# Minibinder design against an LppP/LprE family lipoprotein from Nocardia

Target, LppP/LprE family lipoprotein (possibly one domain of it): MSSPEPAPPTSDAPTSAQVPDGPVTAGAGRCLDPNSPLVAAAISSLGFAPGGNPFAVERTSDAAVGSCPALLWALVGTPHGTASSPSHVLFFAHAGYLGTATTAATPYTEVVGSSDRTVEVRYRWLDADEPNCCPAGGPTVITFTLGADGDTITPNPAIPNEVGLPVR

Starting minibinder, the first incumbent: MEVKILKIVKEEEYELNGKRYYDYPLLVEYEENGEKYREYFLLRRSSKKTREELVEILKKTVELHIKHR

Folding the sequences together gives this model.
């Protein structure tokens, strides 16, 4: 049994706009390229980390193009810092930058999981007079979910008041 | 161990859940095995501290930091 392969249909070829096949953060075969201009601009928008340096990329979404999650992320932190140094988690949709997980940068911040539309962030904080190595506050894991609108990020549970206080 | 405060980035005083906190975000220089390190430390205290008191706290903080590295 054989199946003849028809010629491609000829038509008054519609002019299709070339739409990039992937998130605007993509580059070098990755869904989020830490070196892309969009990611650099998002980091610049944060201002300076303590010590006067820009925030620096620590970890990011690492999916390859072709399998990009709807929600992408970058964890950025303080150069020459410790675990107590402020960090931000930045969120990106395929269409652009969505902002940070918290208004203020936060100490003891880790991304501990992600899925197509979620990023799980673990926060810890110091209670008073604790050693800097050894925060007893938390851990609390907050799941940030990208809504169906592609724009809204919702934390669950709500972000505790201890996370990111005071605003710096 | 010798520690030096290079900068107090921004002192903060606030209350949360009935407790008063004094935050000292510090850029600190210290030496381990002949090597100098410059690192950020957030100290959160229950009372105000002088610079000299912060240095004494940091000596212990840095010692623990090295052990937990």
């Amino acid at each position: 049994m054989s199946s003849p392969e028809p010629a491609p249909p000829t038509s008054d070829a519609p002019t299709s706009a070339q739409v990039p096949d992937g998130p605007v953060t993509a580059g070098a075969g990755r869904c989020l390229d830490p070196n892309s201009p969009l990611v650099a601009a998002a980091i610049s928008s944060l201002g300076f980390a303590p010590g006067g340096n820009p925030f620096a990329v620590e970890r990011t979404s690492d999916a390859a193009v072709g399998s990009c999650p709807a929600l992408l992320w970058a964890l950025v932190g303080t150069p020459h810092g410790t675990a107590s140094s402020p960090s931000h988690v930045l969120f990106f949709a395929h269409a652009g930058y969505l902002g940070t997980a918290t208004t203020a940068a936060t100490p003891y911040t880790e991304v501990v999981g992600s899925s197509d539309r979620t990023v799980e962030v673990r926060y810890r904080w110091l209670d008073a007079d604790e050693p800097n190595c050894c925060p007893a506050g938390g851990p609390t894991v907050i799941t940030f979910t990208l809504g169906a609108d592609g724009d809204t990020i919702t934390p669950n549970p709500a972000i505790p008041n201890e996370v990111g206080l005071p605003v710096r | 161990m010798e520690v030096k405060i290079l900068k107090i980035v921004k002192e903060e005083e606030y209350e949360l859940n009935g407790k008063r906190y004094y935050d000292y975000p510090l850029l600190v220089e210290y030496e381990e095995n002949g090597e100098k390190y410059r690192e950020y430390f957030l100290l959160r205290r229950s009372s105000k501290k002088t610079r000299e008191e912060l240095v004494e706290i940091l000596k212990k903080t840095v010692e623990l930091h090295i052990k937990h590295r």

Every structure and every effect described here was computed, the effects from a model's own rating of the predicted interface, and none was measured.

## 1. H65N

H65 sat on the binder's helix, where its ring rested against T82 of the target. The mutation H65N put a smaller polar side chain there.

The mutant was predicted to be neutral, so H65 stayed in the incumbent. N65 gave up T82 but formed hydrogen bonds to the target's N132 and to the backbone of C133. Probably one set of modest polar contacts simply replaced another.

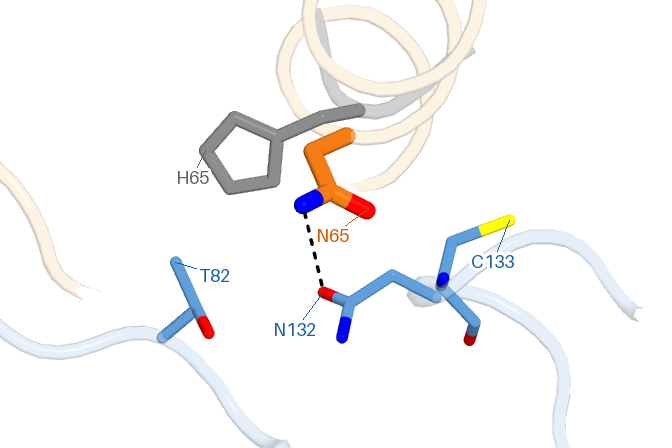
Close-up of H65N, with the old side chain in gray, the new one in orange and the target's T82, N132 and C133 in blue. These views use one predicted model apiece and draw its polar contacts as dashes; some don't hold up in repeat predictions, and the text doesn't count them.

## 2. E12M/Y14F/R44Y

Three strand residues changed together. E12 and Y14, on strand 1, both lay against the target's P166. R44, on strand 3, hydrogen-bonded through its side chain to the backbone of L126 and L165, lay along L126 and D127, and paired backbone to backbone with D129.

The triple mutant scored far below the incumbent and was dropped. The model could not place it reliably, so its new contacts are unknown. Losing arginine's positive charge beside D127 may have hurt, but the three mutations were never separated here.

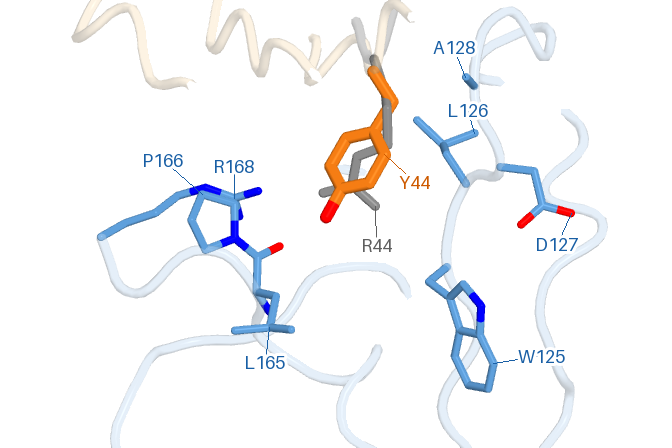
Close-up of R44Y, with the mutant laid onto the earlier design's pose, near the target's L126, D127, L165 and P166.

## 3. Y40I

Y40, in the middle of strand 3, touched P50, S84, S85 and P86 of the target with its ring, while its backbone hydrogen-bonded to H80 and T82. Y40I kept a hydrophobic side chain but removed the ring and its hydroxyl.

The calculation neither favored nor disfavored the change, and Y40 was retained. I40 touched P50 and T78, and its backbone bonded to H80, T82 and S85. Nearby, the binder's L42 exchanged L126 for S84, and L27 lost G51. The surviving backbone bonds, which do not depend on the side chain, may explain the tolerance.

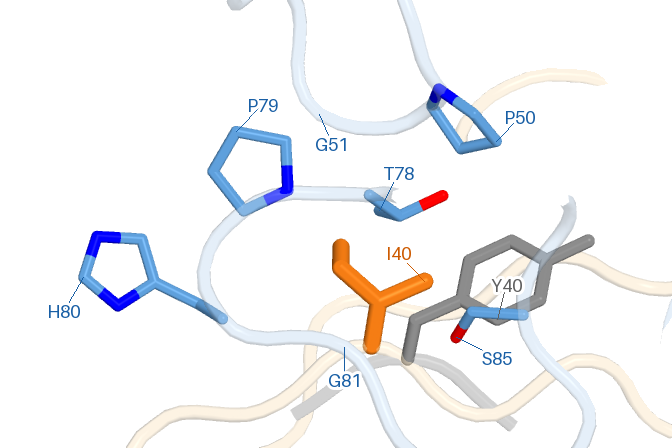
Close-up of Y40I, with the target's P50, T78, H80 and S85 among the residues drawn.

## 4. L27D

L27, on strand 2, made a small hydrophobic contact with the target's G51. L27D replaced it with a shorter, negatively charged side chain.

This mutation was predicted to weaken binding, and the incumbent stood. D27 had no lasting contact with the target. Elsewhere the binder's K19 gained a salt bridge to D127, Y21 a hydrogen bond to D127, and Y40 a backbone bond to S85, though Y40 no longer touched S84. These gains evidently did not compensate, perhaps because a charge fits poorly where a greasy side chain had been.

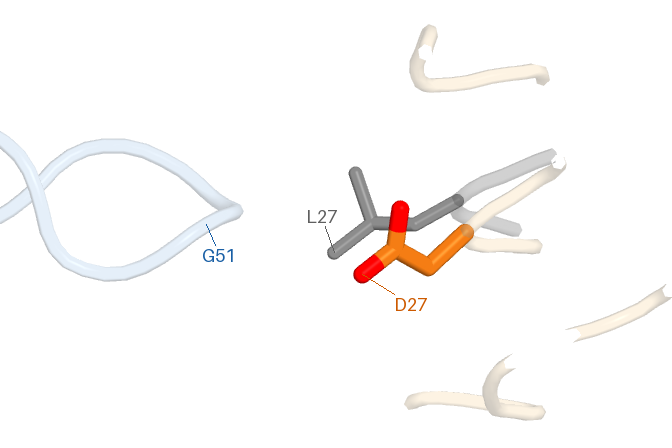
Close-up of L27D beside the target's G51.

## 5. V9I/E12D/R38N

On strand 1, V9 lay against the target's P50 and E12 against P166. R38, on strand 3, came only marginally near H80. The mutations were mild at 9 and 12, while R38N removed a charge.

The triple mutant ranked level with the incumbent and was not carried forward. I9 still covered P50, D12 had only a faint contact with P166, and N38 was as marginal as R38. Y14 also lost P166, without visible cost. Since V9I and E12D preserved hydrophobicity and charge respectively, a small effect is unsurprising.

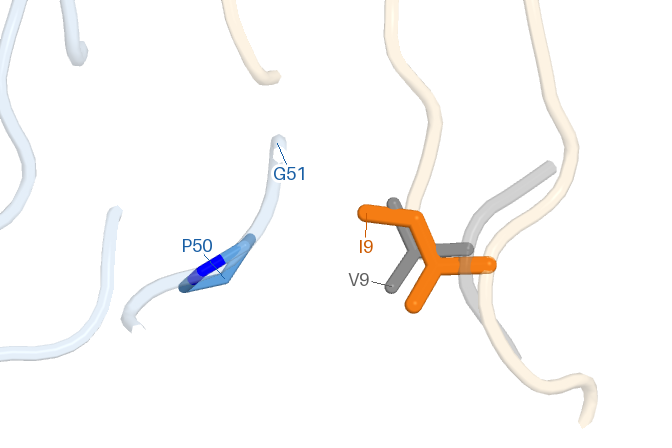
Close-up of V9I, with the target's P50 and G51.

## 6. Y14M

Y14, on strand 1, placed its aromatic ring against the target's P166. Y14M substituted a flexible, unringed hydrophobic side chain.

The mutant was predicted to be deleterious, and Y14 stayed. M14 held no stable contact with the target. Y40 gained backbone bonds to T82 and S85 but lost S84, while L27 lost G51 and L42 lost L126. An aromatic ring generally suits proline better than methionine does, a likely part of the reason. It cannot be all of it, because the previous mutant lost the same P166 contact without penalty.

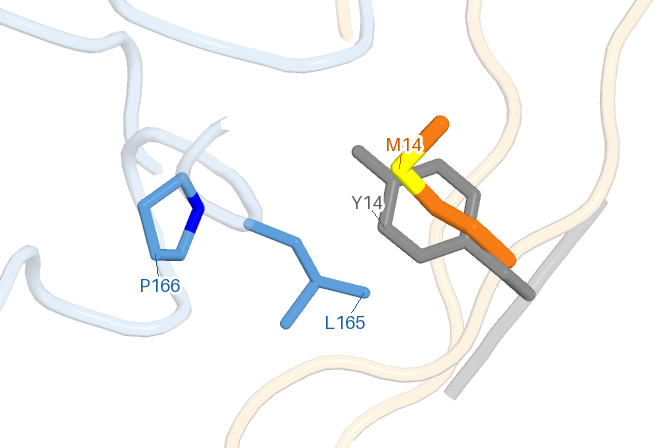
Close-up of Y14M, with the target's L165 and P166.

## 7. R45E

R45, near the end of strand 3, formed a salt bridge with the target's D129 and lay against it. R45E reversed the charge.

The calculation strongly disfavored this mutation, so R45 was kept. No trustworthy placement emerged for the mutant, and its contacts cannot be described. The likely reason is electrostatic: glutamate would repel D129 where arginine attracted it.

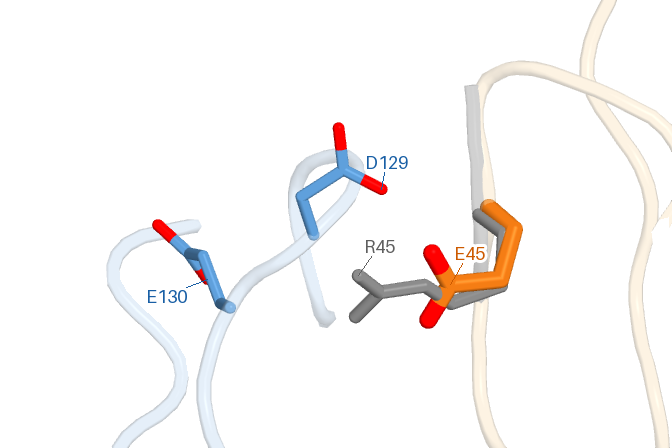
Close-up of R45E, with the mutant laid onto the earlier design's pose, near the target's D129 and E130.

## 8. L42V

L42, on strand 3, touched the target's L126 with its side chain, while its backbone hydrogen-bonded to S84 and N132. L42V trimmed the side chain but left it hydrophobic.

The mutant was predicted to strengthen binding by a large margin and became the new incumbent. V42 kept both backbone bonds and touched S84 instead of L126. Around it, Y40 moved from S84 and S85 to G51 and T78, K19 gained a salt bridge to D127, and L27 lost G51. The benefit may owe more to this resettling than to valine's own contacts, which were few.

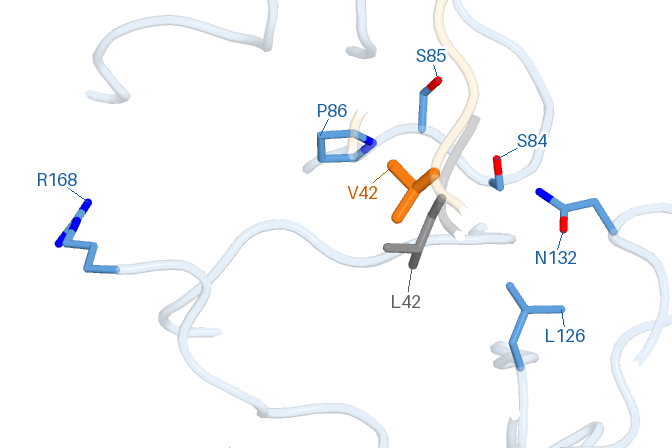
Close-up of L42V, with the target's S84, L126 and N132 among the residues drawn.

## 9. F41R

F41, beside the newly placed V42 on strand 3, set its aromatic ring against the target's T82. F41R introduced a long, positively charged side chain.

This was predicted to destabilize the complex severely, and the V42 incumbent remained. The model settled on no dependable arrangement, leaving the new contacts unknown. Replacing a hydrophobic ring with a charge at the interface is the probable cause.

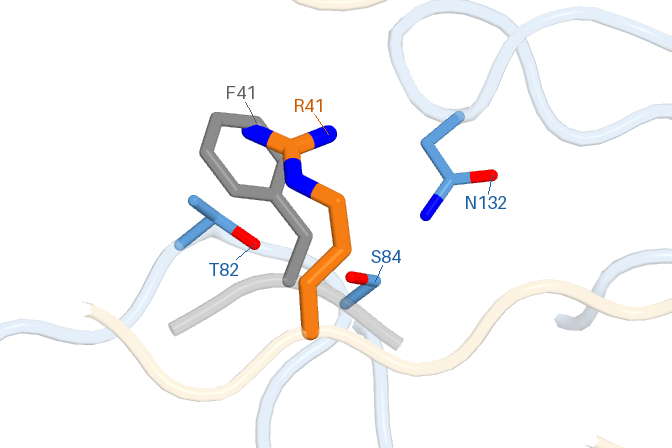
Close-up of F41R, with the target's T82, S84 and N132.

## 10. K10G

K10, on strand 1, had no lasting contact with the target. K10G removed its whole side chain, along with its positive charge.

The mutant scored plainly above the incumbent and replaced it. G10 did not touch the target either, and the only listed change was a loss, that of the salt bridge between the binder's K19 and the target's D127. The contacts therefore do not explain the gain.

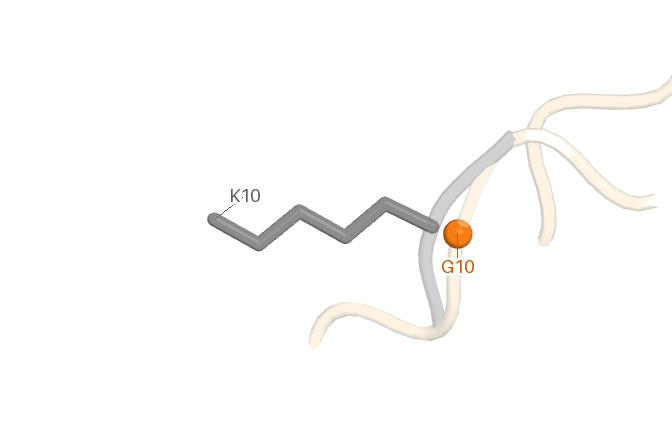
Close-up of K10G, where no target residue is close enough to be drawn.

## 11. L16K/L64S/H65Y

L16, at the end of strand 1, lay against the target's N161 and E162. On the helix, L64 covered P131 and C133, and H65 touched T82. The mutations made 16 charged, 64 small and polar, and 65 a larger aromatic.

Together they scored far below the incumbent, which was unchanged. K16 still reached N161 and E162, Y65 still reached T82, and Y14 even regained P166. S64, however, was left with only a trace of contact with P131 and C133. The lost hydrophobic surface at 64 is a plausible culprit, though no single mutation can be blamed.

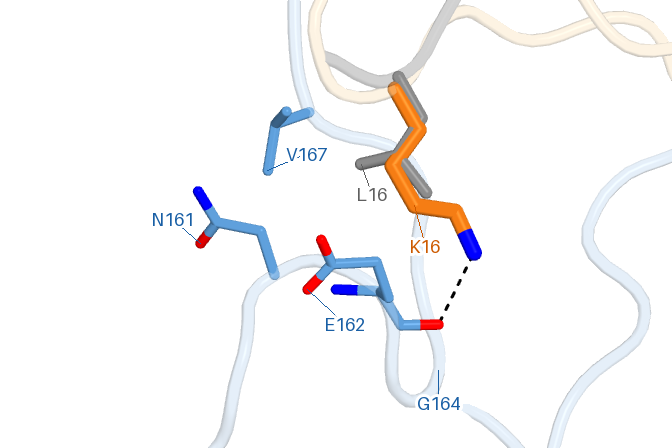
Close-up of L16K, with the target's N161, E162, G164 and V167.

## 12. P25I

P25, on strand 2, made no lasting contact with the target. P25I offered a larger, branched hydrophobic side chain.

The prediction was neutral, and P25 stayed. I25 did reach the target's P50 and V167. V9 also gained P50, and E12 gained P166 and V167. More hydrophobic contact was thus available here, but by itself it brought no predicted advantage.

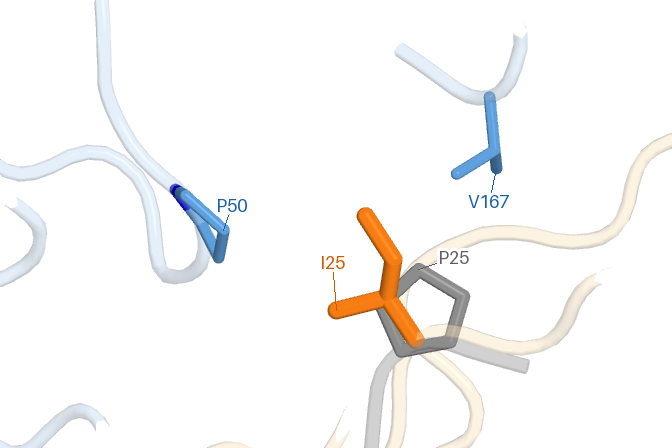
Close-up of P25I, with the target's P50 and V167.

## 13. V9A/P25I/T61D

P25I returned with two partners. V9, on strand 1, and P25 had no lasting contact with the target in the incumbent, while T61, on the helix, lay against N132. V9A shortened a side chain, and T61D introduced a negative charge.

The combination was predicted to be clearly beneficial and became the new incumbent. I25 touched P50, V167 and R168. D61 covered P131 and N132 and hydrogen-bonded to the backbone of N132, while A9 only grazed P50, G51 and R168. E12 gained P166 and V167, and Y14 gained P166. The added polar contact at 61 may have helped. P25I alone had been neutral, so the gain needed V9A, T61D or the combination.

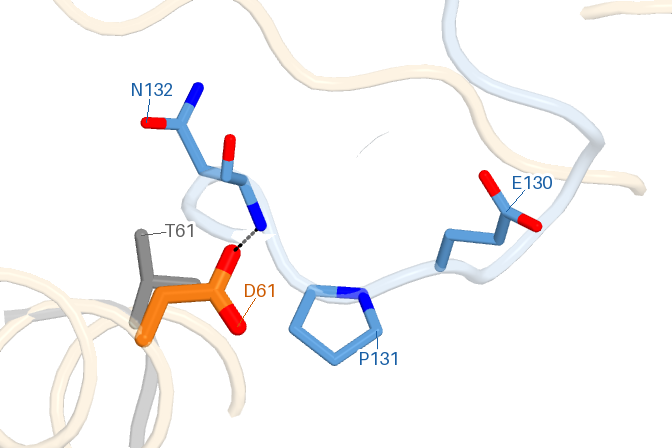
Close-up of T61D, with the target's E130, P131 and N132.

## 14. A9F/N17K/D61H

A9 now grazed the target on strand 1. N17, in the loop after that strand, hydrogen-bonded to E162, and D61 held P131 and N132 from the helix. The mutations brought in a large aromatic, a positive charge and an imidazole.

The triple mutant was predicted to weaken binding greatly, and the incumbent held. Yet F9 touched G51, K17 formed a salt bridge with E162, H61 kept P131 and a hydrogen bond to N132, and R45 gained a bond to the backbone of D129. These contacts do not account for the drop, and the three mutations were not tested apart.

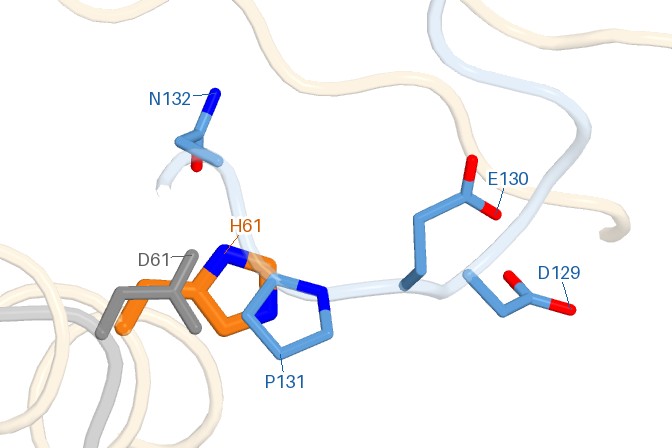
Close-up of D61H, with the target's D129, E130, P131 and N132.

## 15. V42L

V42 touched the target's S84, and its backbone bonded to S84 and N132. V42L restored the starting residue, now amid the other accepted mutations.

This time the two residues ranked about equal, and V42 was kept. L42 retained the backbone bonds and reached S84, P107, L126 and L165. E12 gained R168, while I25 exchanged V167 for P86. Valine's earlier advantage therefore seems to depend on its surroundings.

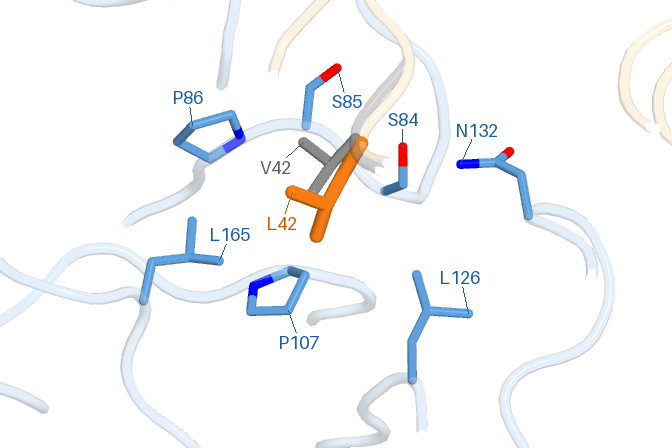
Close-up of V42L, with the target's S84, P107, L126 and L165 among the residues drawn.

## 16. R51E

R51, on the helix, had no lasting contact with the target. R51E reversed its charge.

The calculation showed no meaningful difference, and R51 remained. E51 was equally detached from the target, which fits the neutral result.

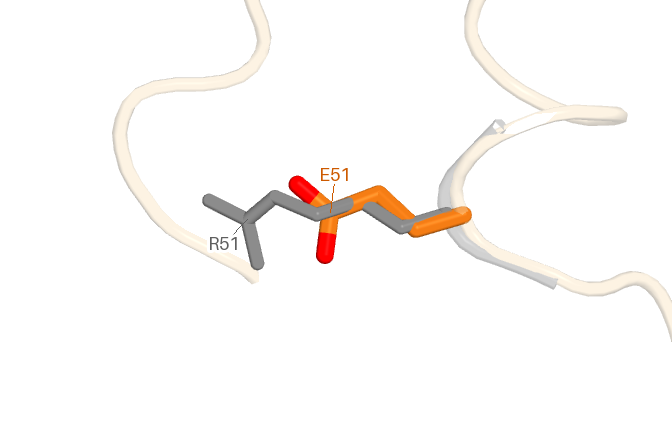
Close-up of R51E, where no target residue is close enough to be drawn.

## 17. I25M

I25, on strand 2, lay against P50, V167 and R168 of the target. I25M kept the position hydrophobic but made it unbranched and more flexible.

The mutant was predicted to be neutral, and I25 was kept. M25 touched P50, P86 and V167 but not R168, and Y40 lost H80. Similar hydrophobic character probably explains the similar result.

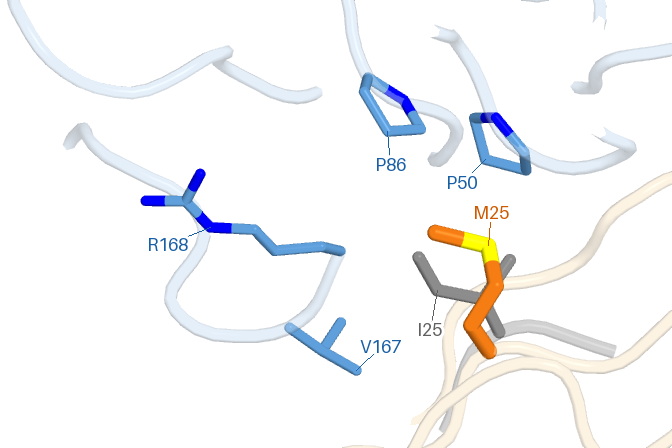
Close-up of I25M, with the target's P50, P86, V167 and R168.

## The final design

The best design overall was the mutant from trial 13, which differs from the start by V9A/K10G/P25I/L42V/T61D. It was predicted to bind far better than the starting design, with a confidently modelled interface.

Final design: MEVKILKIAGEEEYELNGKRYYDYILLVEYEENGEKYREYFVLRRSSKKTREELVEILKKDVELHIKHR

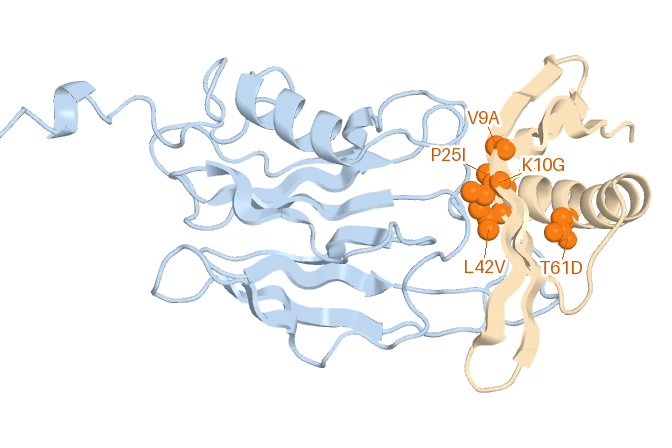
The whole final complex, with the target in pale blue, the binder in pale orange and the side chains that differ from the start as orange spheres.

## What this target wants from a binder

The predictions favor a binder whose third strand runs along two target stretches, T78 to S85 and L126 to N132. Its backbone bonds to H80, T82, S84, D129 and N132 recur throughout. At 45 the target's D129 calls for a positive charge, and glutamate should be avoided. R44 also looks valuable, although its only replacement came within a failed trio. Position 41 favors an aromatic over arginine. Position 40 accepted isoleucine in the starting design, so its ring is not clearly essential. At 42, valine was much better than leucine at first but only equal later, so either may serve.

On the first two strands, tyrosine at 14 was preferred to methionine near P166, and aspartate at 27 was disfavored. Position 25 tolerates proline, isoleucine or methionine. Position 12 accepted a shorter acid alongside other mild mutations. Alanine at 9 belongs to the best design, but its own effect is unknown, as is that of phenylalanine there. Glycine at 10 was favored for reasons the contacts do not show.

On the helix, L64 offers hydrophobic cover for P131 and C133, and D61 offers a hydrogen bond to the backbone of N132. Both are sensible choices rather than proven ones, since each was tested only in combination. Position 65 accepts histidine or asparagine, and 51, away from the target, accepts either charge.

Above all, the predictions advise against placing a mismatched charge at a contact position, and against counting contacts as proof of a better binder.